Target, the protein archease: MEKRYEFLDIATADRAFAAFGNTLEQAFANAALAMTEIITDTSKINKKMERKIHVEAQDDKALLYDWLSEILFIFDTEHVVFGEFVVTITHADSKWILDAVARGEVLARHEIRGEVKAITYHKMEIKKTDDGYRVQVIVDT

Starting design, a 94-residue minibinder: GRYIEDEEIYEKIFSGIVKLFLEYYKLEKEVNRKFEYGSPKAKELKKKLSKIRDEISEIAERLVDGEFESAEEAEEEIEFQRKQLEKVKKKINQ

This is the structural model for those sequences.
Amino acid sequence: MEKRYEFLDIATADRAFAAFGNTLEQAFANAALAMTEIITDTSKINKKMERKIHVEAQDDKALLYDWLSEILFIFDTEHVVFGEFVVTITHADSKWILDAVARGEVLARHEIRGEVKAITYHKMEIKKTDDGYRVQVIVDT
Amino acid sequence: GRYIEDEEIYEKIFSGIVKLFLEYYKLEKEVNRKFEYGSPKAKELKKKLSKIRDEISEIAERLVDGEFESAEEAEEEIEFQRKQLEKVKKKINQ
């Protein structure tokens, strides 16, 4: 699967995207990239440092919400953006666990191209497809 | 500008900013749970939250850039935004 994400024309004032992967982990990684693309040009992010991320949730949509919220939180508090994510998802005993290594850098203020204020559950989708997975998210901007 | 050099004081200020962002996200979730997406009440509350979030971001940027003249200045800004978040929380529960 070559396409990682695409922005959708289903929200007027907010931004919506779909992200794709051969695995659920890849779709989650590409959702984080799509969200980051709202903030800055992801192709120009230098991978100078890494961050370990751990998230637990009761279902897959809550996991997606909390995953993206953690990425946003790190940006809001530390001005760090990531251009690469290696994601592992474990689902057992009604618990969803995500562990990731994210690689990126502190973003210079002049490289900020847009703003994400919050993740929403509105029209959130996680779908298994013939070729893998598709996730859909609307974020407040 | 000046910056906060004491590591323990810096970490205290940073922790305060983290708590502001956590409360902000909690209130965003509560608005989304309690009110219909795009409703007049949701729009009103999200507009207030958006302004507060912008102010919290500015505090975080000033801390990172070393622009606070004292820890007291930073703490006063944090406390002001904490009170603004509390006002929104009360409006959510009205």

The site on archease combined a helical face, where Tyr65, Leu72 and Phe73 lay among the acidic Asp66 and Asp76, with a stretch of strand and loop from Glu115 to His122. The target's Asp14, Arg109 and Asp140 also took part. The binder met this surface with its first two helices and the loop between them.

All structures and binding outcomes here were computed, and nothing was measured. Each design was made from the best one so far, called the baseline, and compared with it. Mutated positions always belong to the binder.

## Design 1: positions 25, 53, 54 and 61

The model predicted that Tyr25 to Lys, Arg53 to Glu, Asp54 to Asn and Glu61 to Asp together greatly weakened the interface. No reliable pose emerged. Tyr25 had rested on the target's Leu72 and Phe73 and hydrogen-bonded to its Asp76, while Arg53 had formed salt bridges with the target's Asp76 and Glu115. Losing the ring and placing an acid among acids were plausible causes, though neither was tested alone.

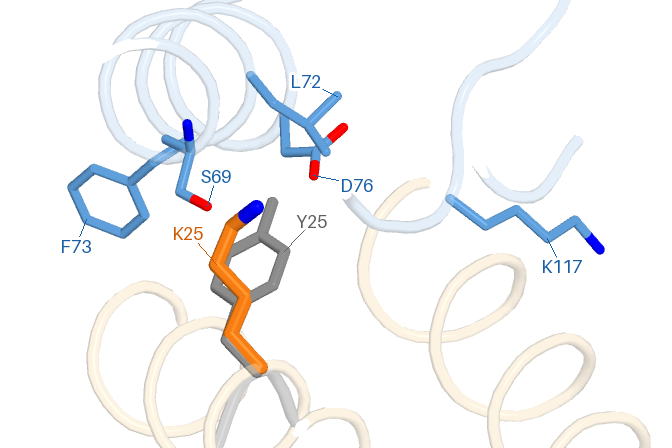
Tyr25 to Lys, laid onto the earlier design's pose near target Leu72, Phe73 and Asp76, with the old side chain gray, the new one orange and target residues blue. Throughout, dashed lines are the polar contacts of just the one model drawn; the text follows the consensus of the predictions, so the two can differ.

## Design 2: position 61

Under Glu61 to Asp alone, predicted binding was essentially unaffected. The shorter acid in helix 2 kept the salt bridge to the target's Arg109 and also packed against it. This mutation was therefore unlikely to explain design 1 by itself.

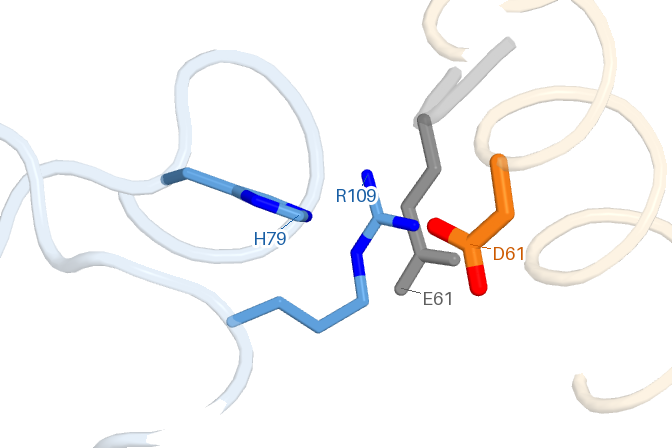
Glu61 to Asp, with target His79 and Arg109.

## Design 3: position 18

The Val18 to Trp variant roughly kept the baseline's computed strength. Valine in helix 1 had packed against the target's Phe73, and tryptophan touched both Phe73 and Thr77. There appeared to be room for a large ring but little reward for it, and valine stayed.

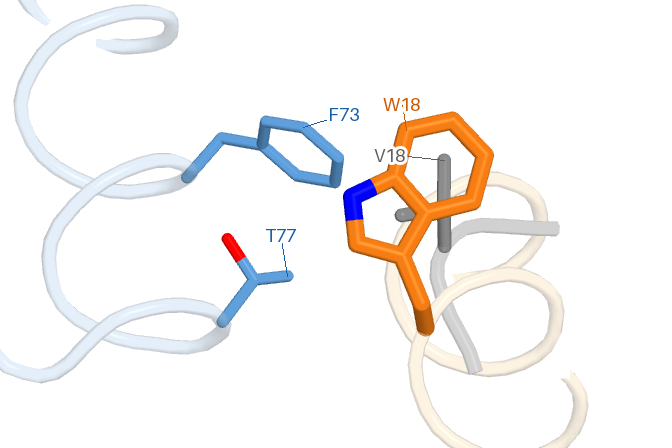
Val18 to Trp, with target Phe73 and Thr77.

## Design 4: positions 24 and 29

In terms of predicted binding, Tyr24 to His with Lys29 to Met was a step backward. The model could not place this variant with confidence. Tyr24 had hydrogen-bonded to the backbone of the target's Lys117, and Lys29 had lain against the target's Tyr65 while pairing with its Asp66. Histidine has less reach and methionine has no charge, so either mutation could have contributed.

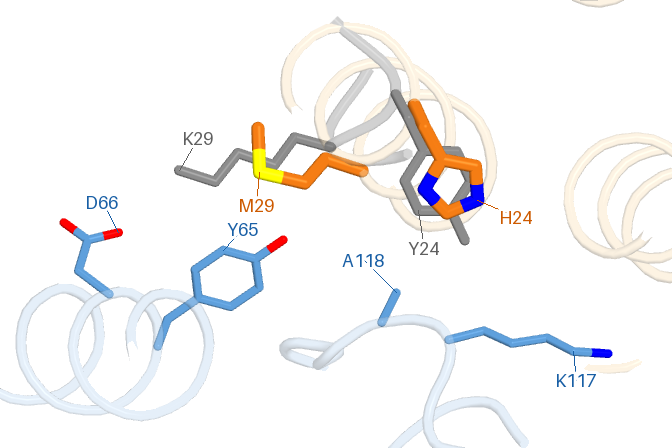
Lys29 to Met and Tyr24 to His, with target Tyr65, Asp66, Lys117 and Ala118.

## Design 5: position 37

According to the model, Tyr37 to Lys weakened the interface severely, leaving no dependable pose. From the binder's loop, tyrosine had hydrogen-bonded to the target's Asp14 and packed against its His122. Lysine could in principle pair with an aspartate, so the result suggested that the rigid ring and its hydroxyl mattered more than a complementary charge.

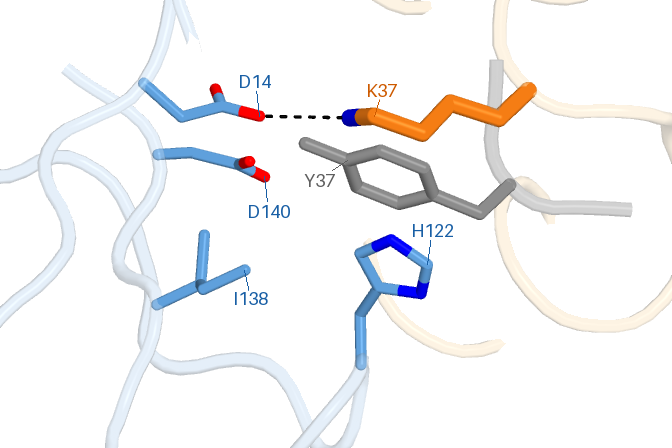
Tyr37 to Lys, with target Asp14, His122, Ile138 and Asp140.

## Design 6: position 21

Under Phe21 to Arg, predicted binding was worse, and the pose became uncertain. Phenylalanine had covered Phe73, Asp76 and Thr77 on the target's helix. A flexible, charged side chain probably fitted that patch less well than an aromatic ring, even with an acid nearby.

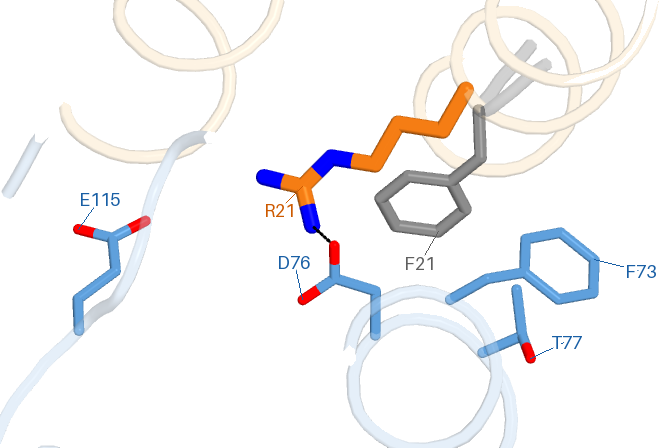
Phe21 to Arg, with target Phe73, Asp76, Thr77 and Glu115.

## Design 7: position 22

The Leu22 to Arg variant gained greatly in modelled strength and became the baseline. Leucine had only packed against the target's Phe73. Arginine kept that contact and added a salt bridge to the target's Glu70. The position apparently suited a side chain with a nonpolar stem to lie on the ring and a positive tip to reach the acid beyond.

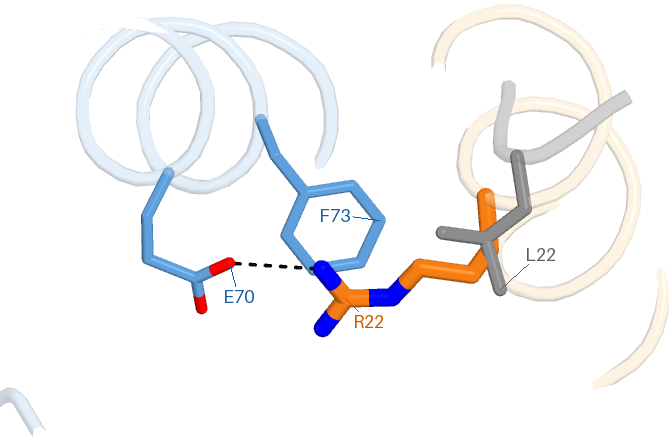
Leu22 to Arg, with target Glu70 and Phe73.

## Design 8: positions 18 and 37

For predicted binding, Val18 to Ala with Tyr37 to Ala was a large step backward. Ala18 still touched the target's Phe73 but lost Thr77, which valine reached in this baseline. Ala37 kept contact with the target's His122 but lost both the Asp14 hydrogen bond and the packing on Thr120. Design 5 made the missing tyrosine the likelier cause, although the smaller residue at 18 may have added to it.

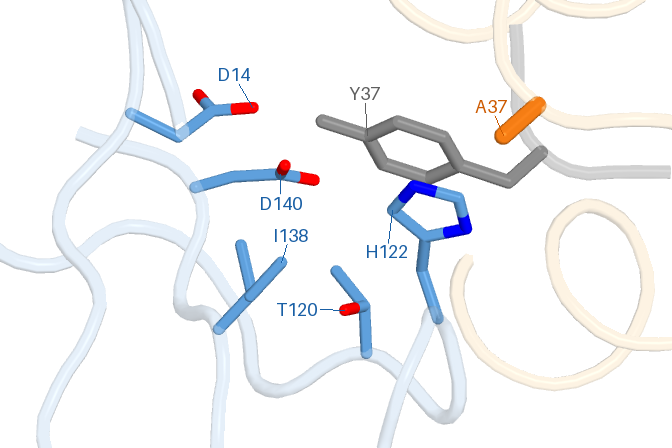
Tyr37 to Ala, with target Asp14, Thr120 and His122.

## Design 9: positions 28, 29, 46 and 65

The model indicated that Glu28 to Ile, Lys29 to Asn, Lys46 to Glu and Asp65 to Glu left the interface about as strong as before. Ile28 stayed on the target's Ala118 and removed a negative charge near its Asp140, but Glu46 put one back, in place of a salt bridge. Asn29 hydrogen-bonded to the target's Asp66 instead of pairing by charge, and Glu65 lost hold of the target's Arg109. Either these salt bridges were worth little, or gains and losses cancelled.

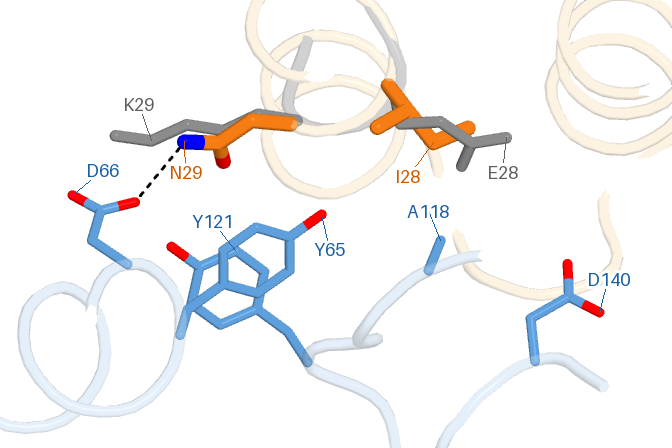
Lys29 to Asn and Glu28 to Ile, with target Tyr65, Asp66, Ala118 and Asp140.

## Design 10: position 25

Under Tyr25 to His, computed binding was better, and this design became the baseline. Histidine preserved the packing on the target's Leu72 and Phe73 and the hydrogen bond to its Asp76, though it no longer packed against that aspartate. A smaller polar ring could evidently fill the role, but the contacts did not explain the gain.

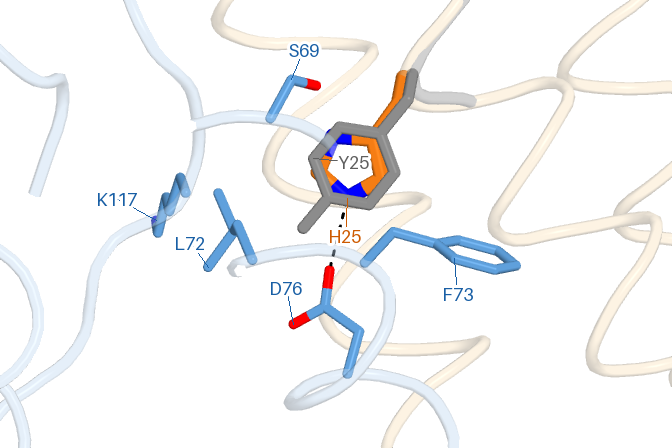
Tyr25 to His, with target Leu72, Phe73 and Asp76.

## Design 11: positions 21, 22, 25 and 28

The variant carrying Phe21 to Gly, Arg22 to Phe, His25 to Thr and Glu28 to Met lost much predicted strength. Gly21 and Thr25 only grazed the target's helix, and the hydrogen bond from position 25 to the target's Asp76 disappeared. Phe22 lay on the target's Phe73 but could not pair with its Glu70, while Met28 still packed on the target's Ala118. The stripped cover around Phe73 was a likely cause, though no single mutation could be blamed.

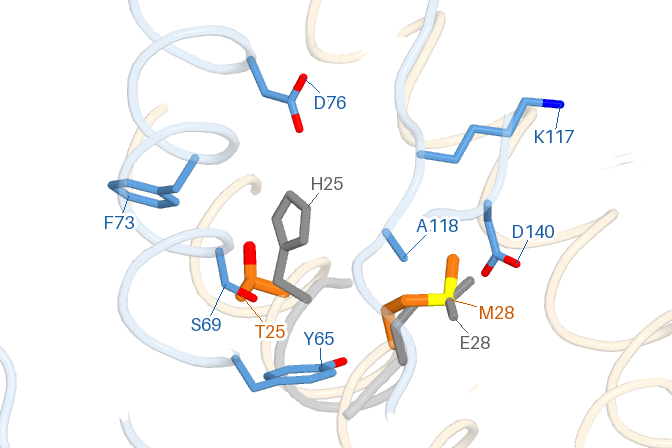
His25 to Thr and Glu28 to Met, with target Ser69, Phe73, Asp76 and Ala118.

## Design 12: positions 25 and 53

In terms of modelled binding, His25 to Tyr with Arg53 to His was an improvement, and both were carried forward. The restored tyrosine again packed against the target's Asp76. His53 replaced arginine's salt bridges to the target's Asp76 and Glu115 with hydrogen bonds, and packed against Asp76 and Lys117. The binder's Asp54 also gained a salt bridge to that lysine.

The new baseline differed from design 7 only by His53, which pointed to that residue as the useful change. A compact, largely neutral ring may have sat better between the target's acids and its lysine.

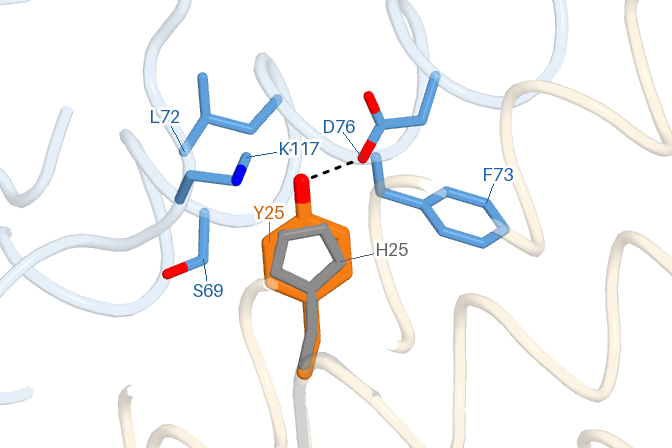
His25 to Tyr, with target Leu72, Phe73 and Asp76.

## Design 13: positions 24, 28, 46 and 61

The model predicted that Tyr24 to His, Glu28 to Gln, Lys46 to Met and Glu61 to Asp left the interface's strength roughly intact. His24 lost the hydrogen bond to the backbone of the target's Lys117, but Gln28 formed one, possibly compensating. Met46 gave up the salt bridge to the target's Asp140, while Asp61 made one with its Arg109. The baseline was retained.

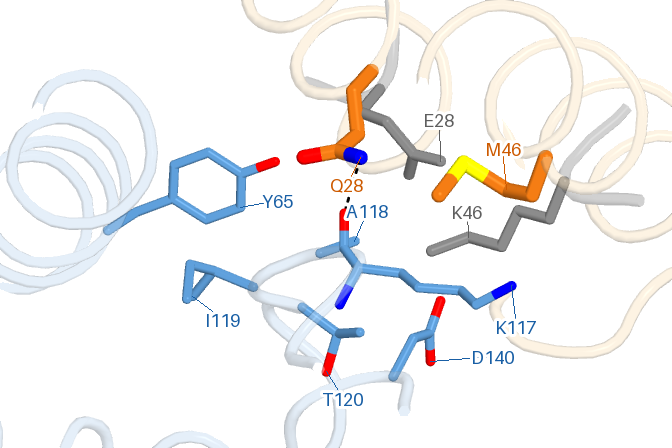
Glu28 to Gln and Lys46 to Met, with target Lys117, Ala118 and Asp140.

## Design 14: positions 37 and 54

Under Tyr37 to Ile with Asp54 to Ser, predicted binding was much worse. Isoleucine packed on the target's His122 but lost Thr120 and had no hydroxyl for Asp14. Ser54 gave up the salt bridge to the target's Lys117, and the binder's Ser50 lost a backbone hydrogen bond to it. The two mutations were not separated, but the result fitted the earlier losses at position 37.

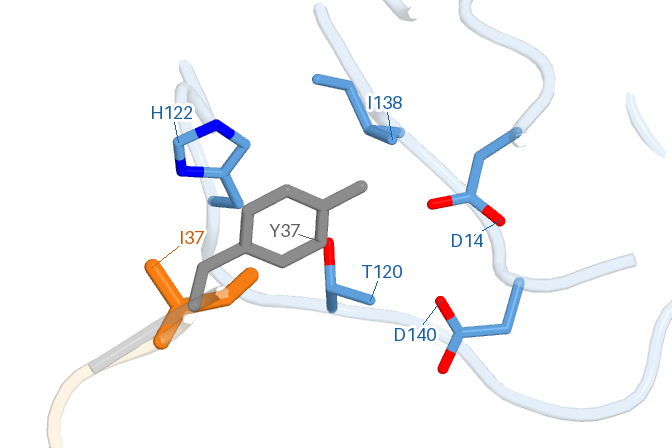
Tyr37 to Ile, with target Asp14, Thr120 and His122.

## Design 15: positions 21, 33, 53 and 61

The variant with Phe21 to Arg, Arg33 to His, His53 to Ser and Glu61 to Val fell far below the baseline's computed strength. Arg21 touched the same target residues as phenylalanine, though this mutation had been unfavorable alone. Ser53 lost the hydrogen bonds to the target's Asp76 and Glu115, His33 traded a hydrogen bond to the target's Tyr121 for packing, and Val61 scarcely reached the target's Arg109. Several losses probably added up.

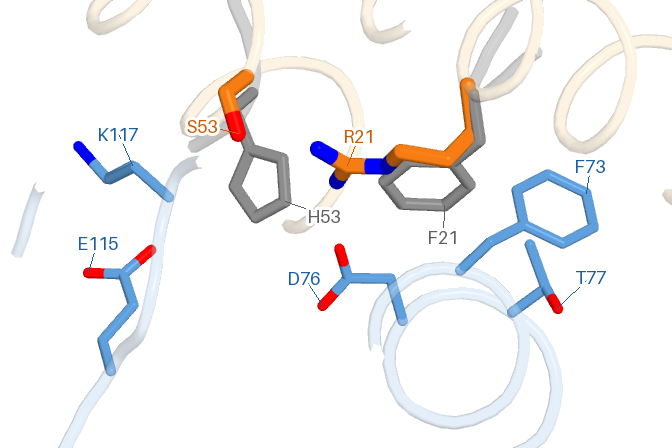
Phe21 to Arg and His53 to Ser, with target Phe73, Asp76, Glu115 and Lys117.

## Design 16: position 24

For predicted binding, Tyr24 to Phe was a step backward. Removing just the hydroxyl abolished the hydrogen bond to the backbone of the target's Lys117, and the remaining ring hardly touched that residue. This supported the idea that the bond mattered and that Gln28 had stood in for it in design 13.

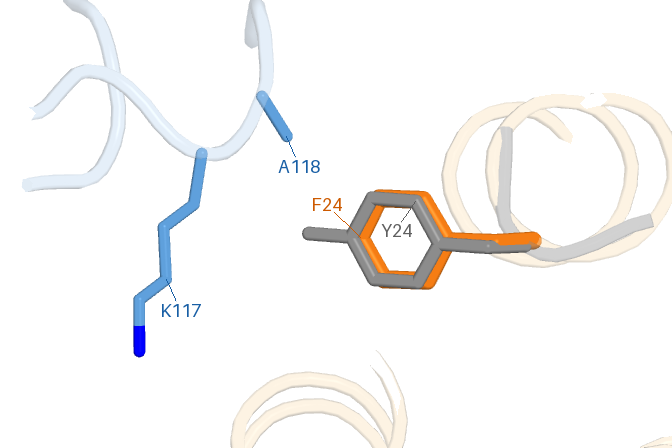
Tyr24 to Phe, with target Lys117 and Ala118.

## Design 17: positions 21, 33, 46 and 50

According to the model, Phe21 to Leu, Arg33 to Ala, Lys46 to Ser and Ser50 to Glu sharply weakened the interface. Leu21 no longer reached the target's Thr77, and Ala33 and Ser46 lost their target partners, Tyr121 and Asp140. Glu50 replaced serine's hydrogen bonds to the target's Lys117 with a salt bridge, while the neighboring binder residue His53 lost much of its contact. The new charge pair apparently could not offset these losses.

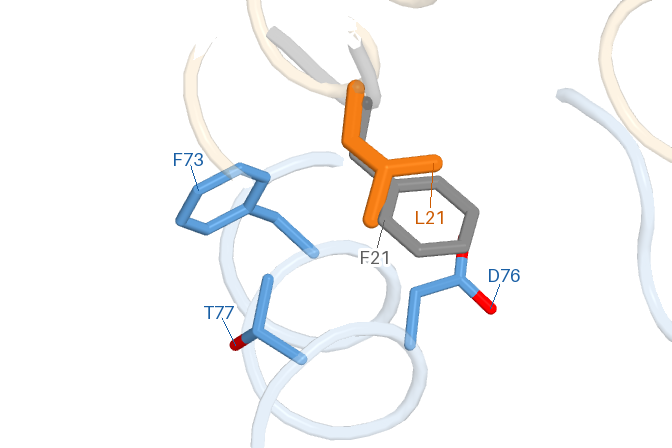
Phe21 to Leu, with target Phe73, Asp76 and Thr77.

## Design 18: positions 28, 32, 59 and 61

Under Glu28 to Ala, Asn32 to Asp, Ile59 to Ser and Glu61 to Arg, predicted binding was better, and all four were kept. Ala28 made little contact but removed a negative charge near the target's Asp140. Asp32 stayed against the target's Thr120 and hydrogen-bonded to the backbone of Tyr121, whereas asparagine had bonded to Tyr65 and the Ile119 backbone.

Position 59 had no steady target contact before or after, and Arg61 packed on the target's Arg109 despite their like charges. Relieved repulsion at 28 or the new bond at 32 may have helped, but neither was isolated.

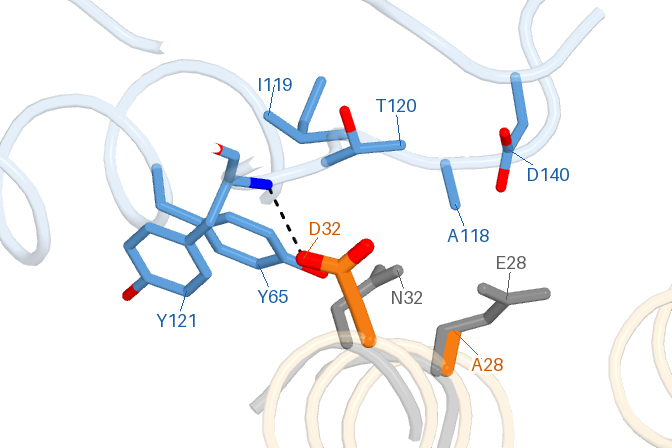
Asn32 to Asp and Glu28 to Ala, with target Ala118, Thr120, Tyr121 and Asp140.

## The resulting binder and its target

Design 18 was the best overall, with a confidently modelled interface and far better predicted binding than the start. It carried Leu22 to Arg, Glu28 to Ala, Asn32 to Asp, Arg53 to His, Ile59 to Ser and Glu61 to Arg.

Final sequence: GRYIEDEEIYEKIFSGIVKLFREYYKLAKEVDRKFEYGSPKAKELKKKLSKIHDEISESARRLVDGEFESAEEAEEEIEFQRKQLEKVKKKINQ

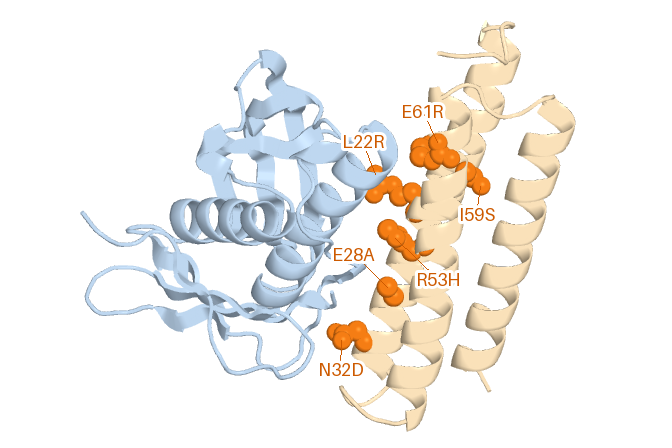
The final complex, with the target pale blue, the binder pale orange and side chains that differ from the start as orange spheres.

The predictions favored a binder that covered the target's Phe73 and satisfied the acids around it. That meant phenylalanine at binder position 21, arginine at 22 to reach the target's Glu70, and a hydrogen-bonding ring, tyrosine or histidine, at 25. With Tyr25 in place, histidine was preferred to arginine at 53, between the target's Asp76 and Lys117.

Along the target's strand and loops, the predictions favored tyrosine at binder position 37, bridging the target's Asp14 and His122, and a hydrogen bond to the Lys117 backbone, supplied by Tyr24 or perhaps Gln28. Binder positions 18, 28, 46 and 61 were more permissive, and salt bridges to the target's Arg109 and Asp140 seemed negotiable. The changes to avoid were replacing Tyr37 or Phe21, removing the Tyr24 hydroxyl without a substitute and, on the weaker evidence of combined mutations, putting small side chains at 25 or 53 or an acid at 53.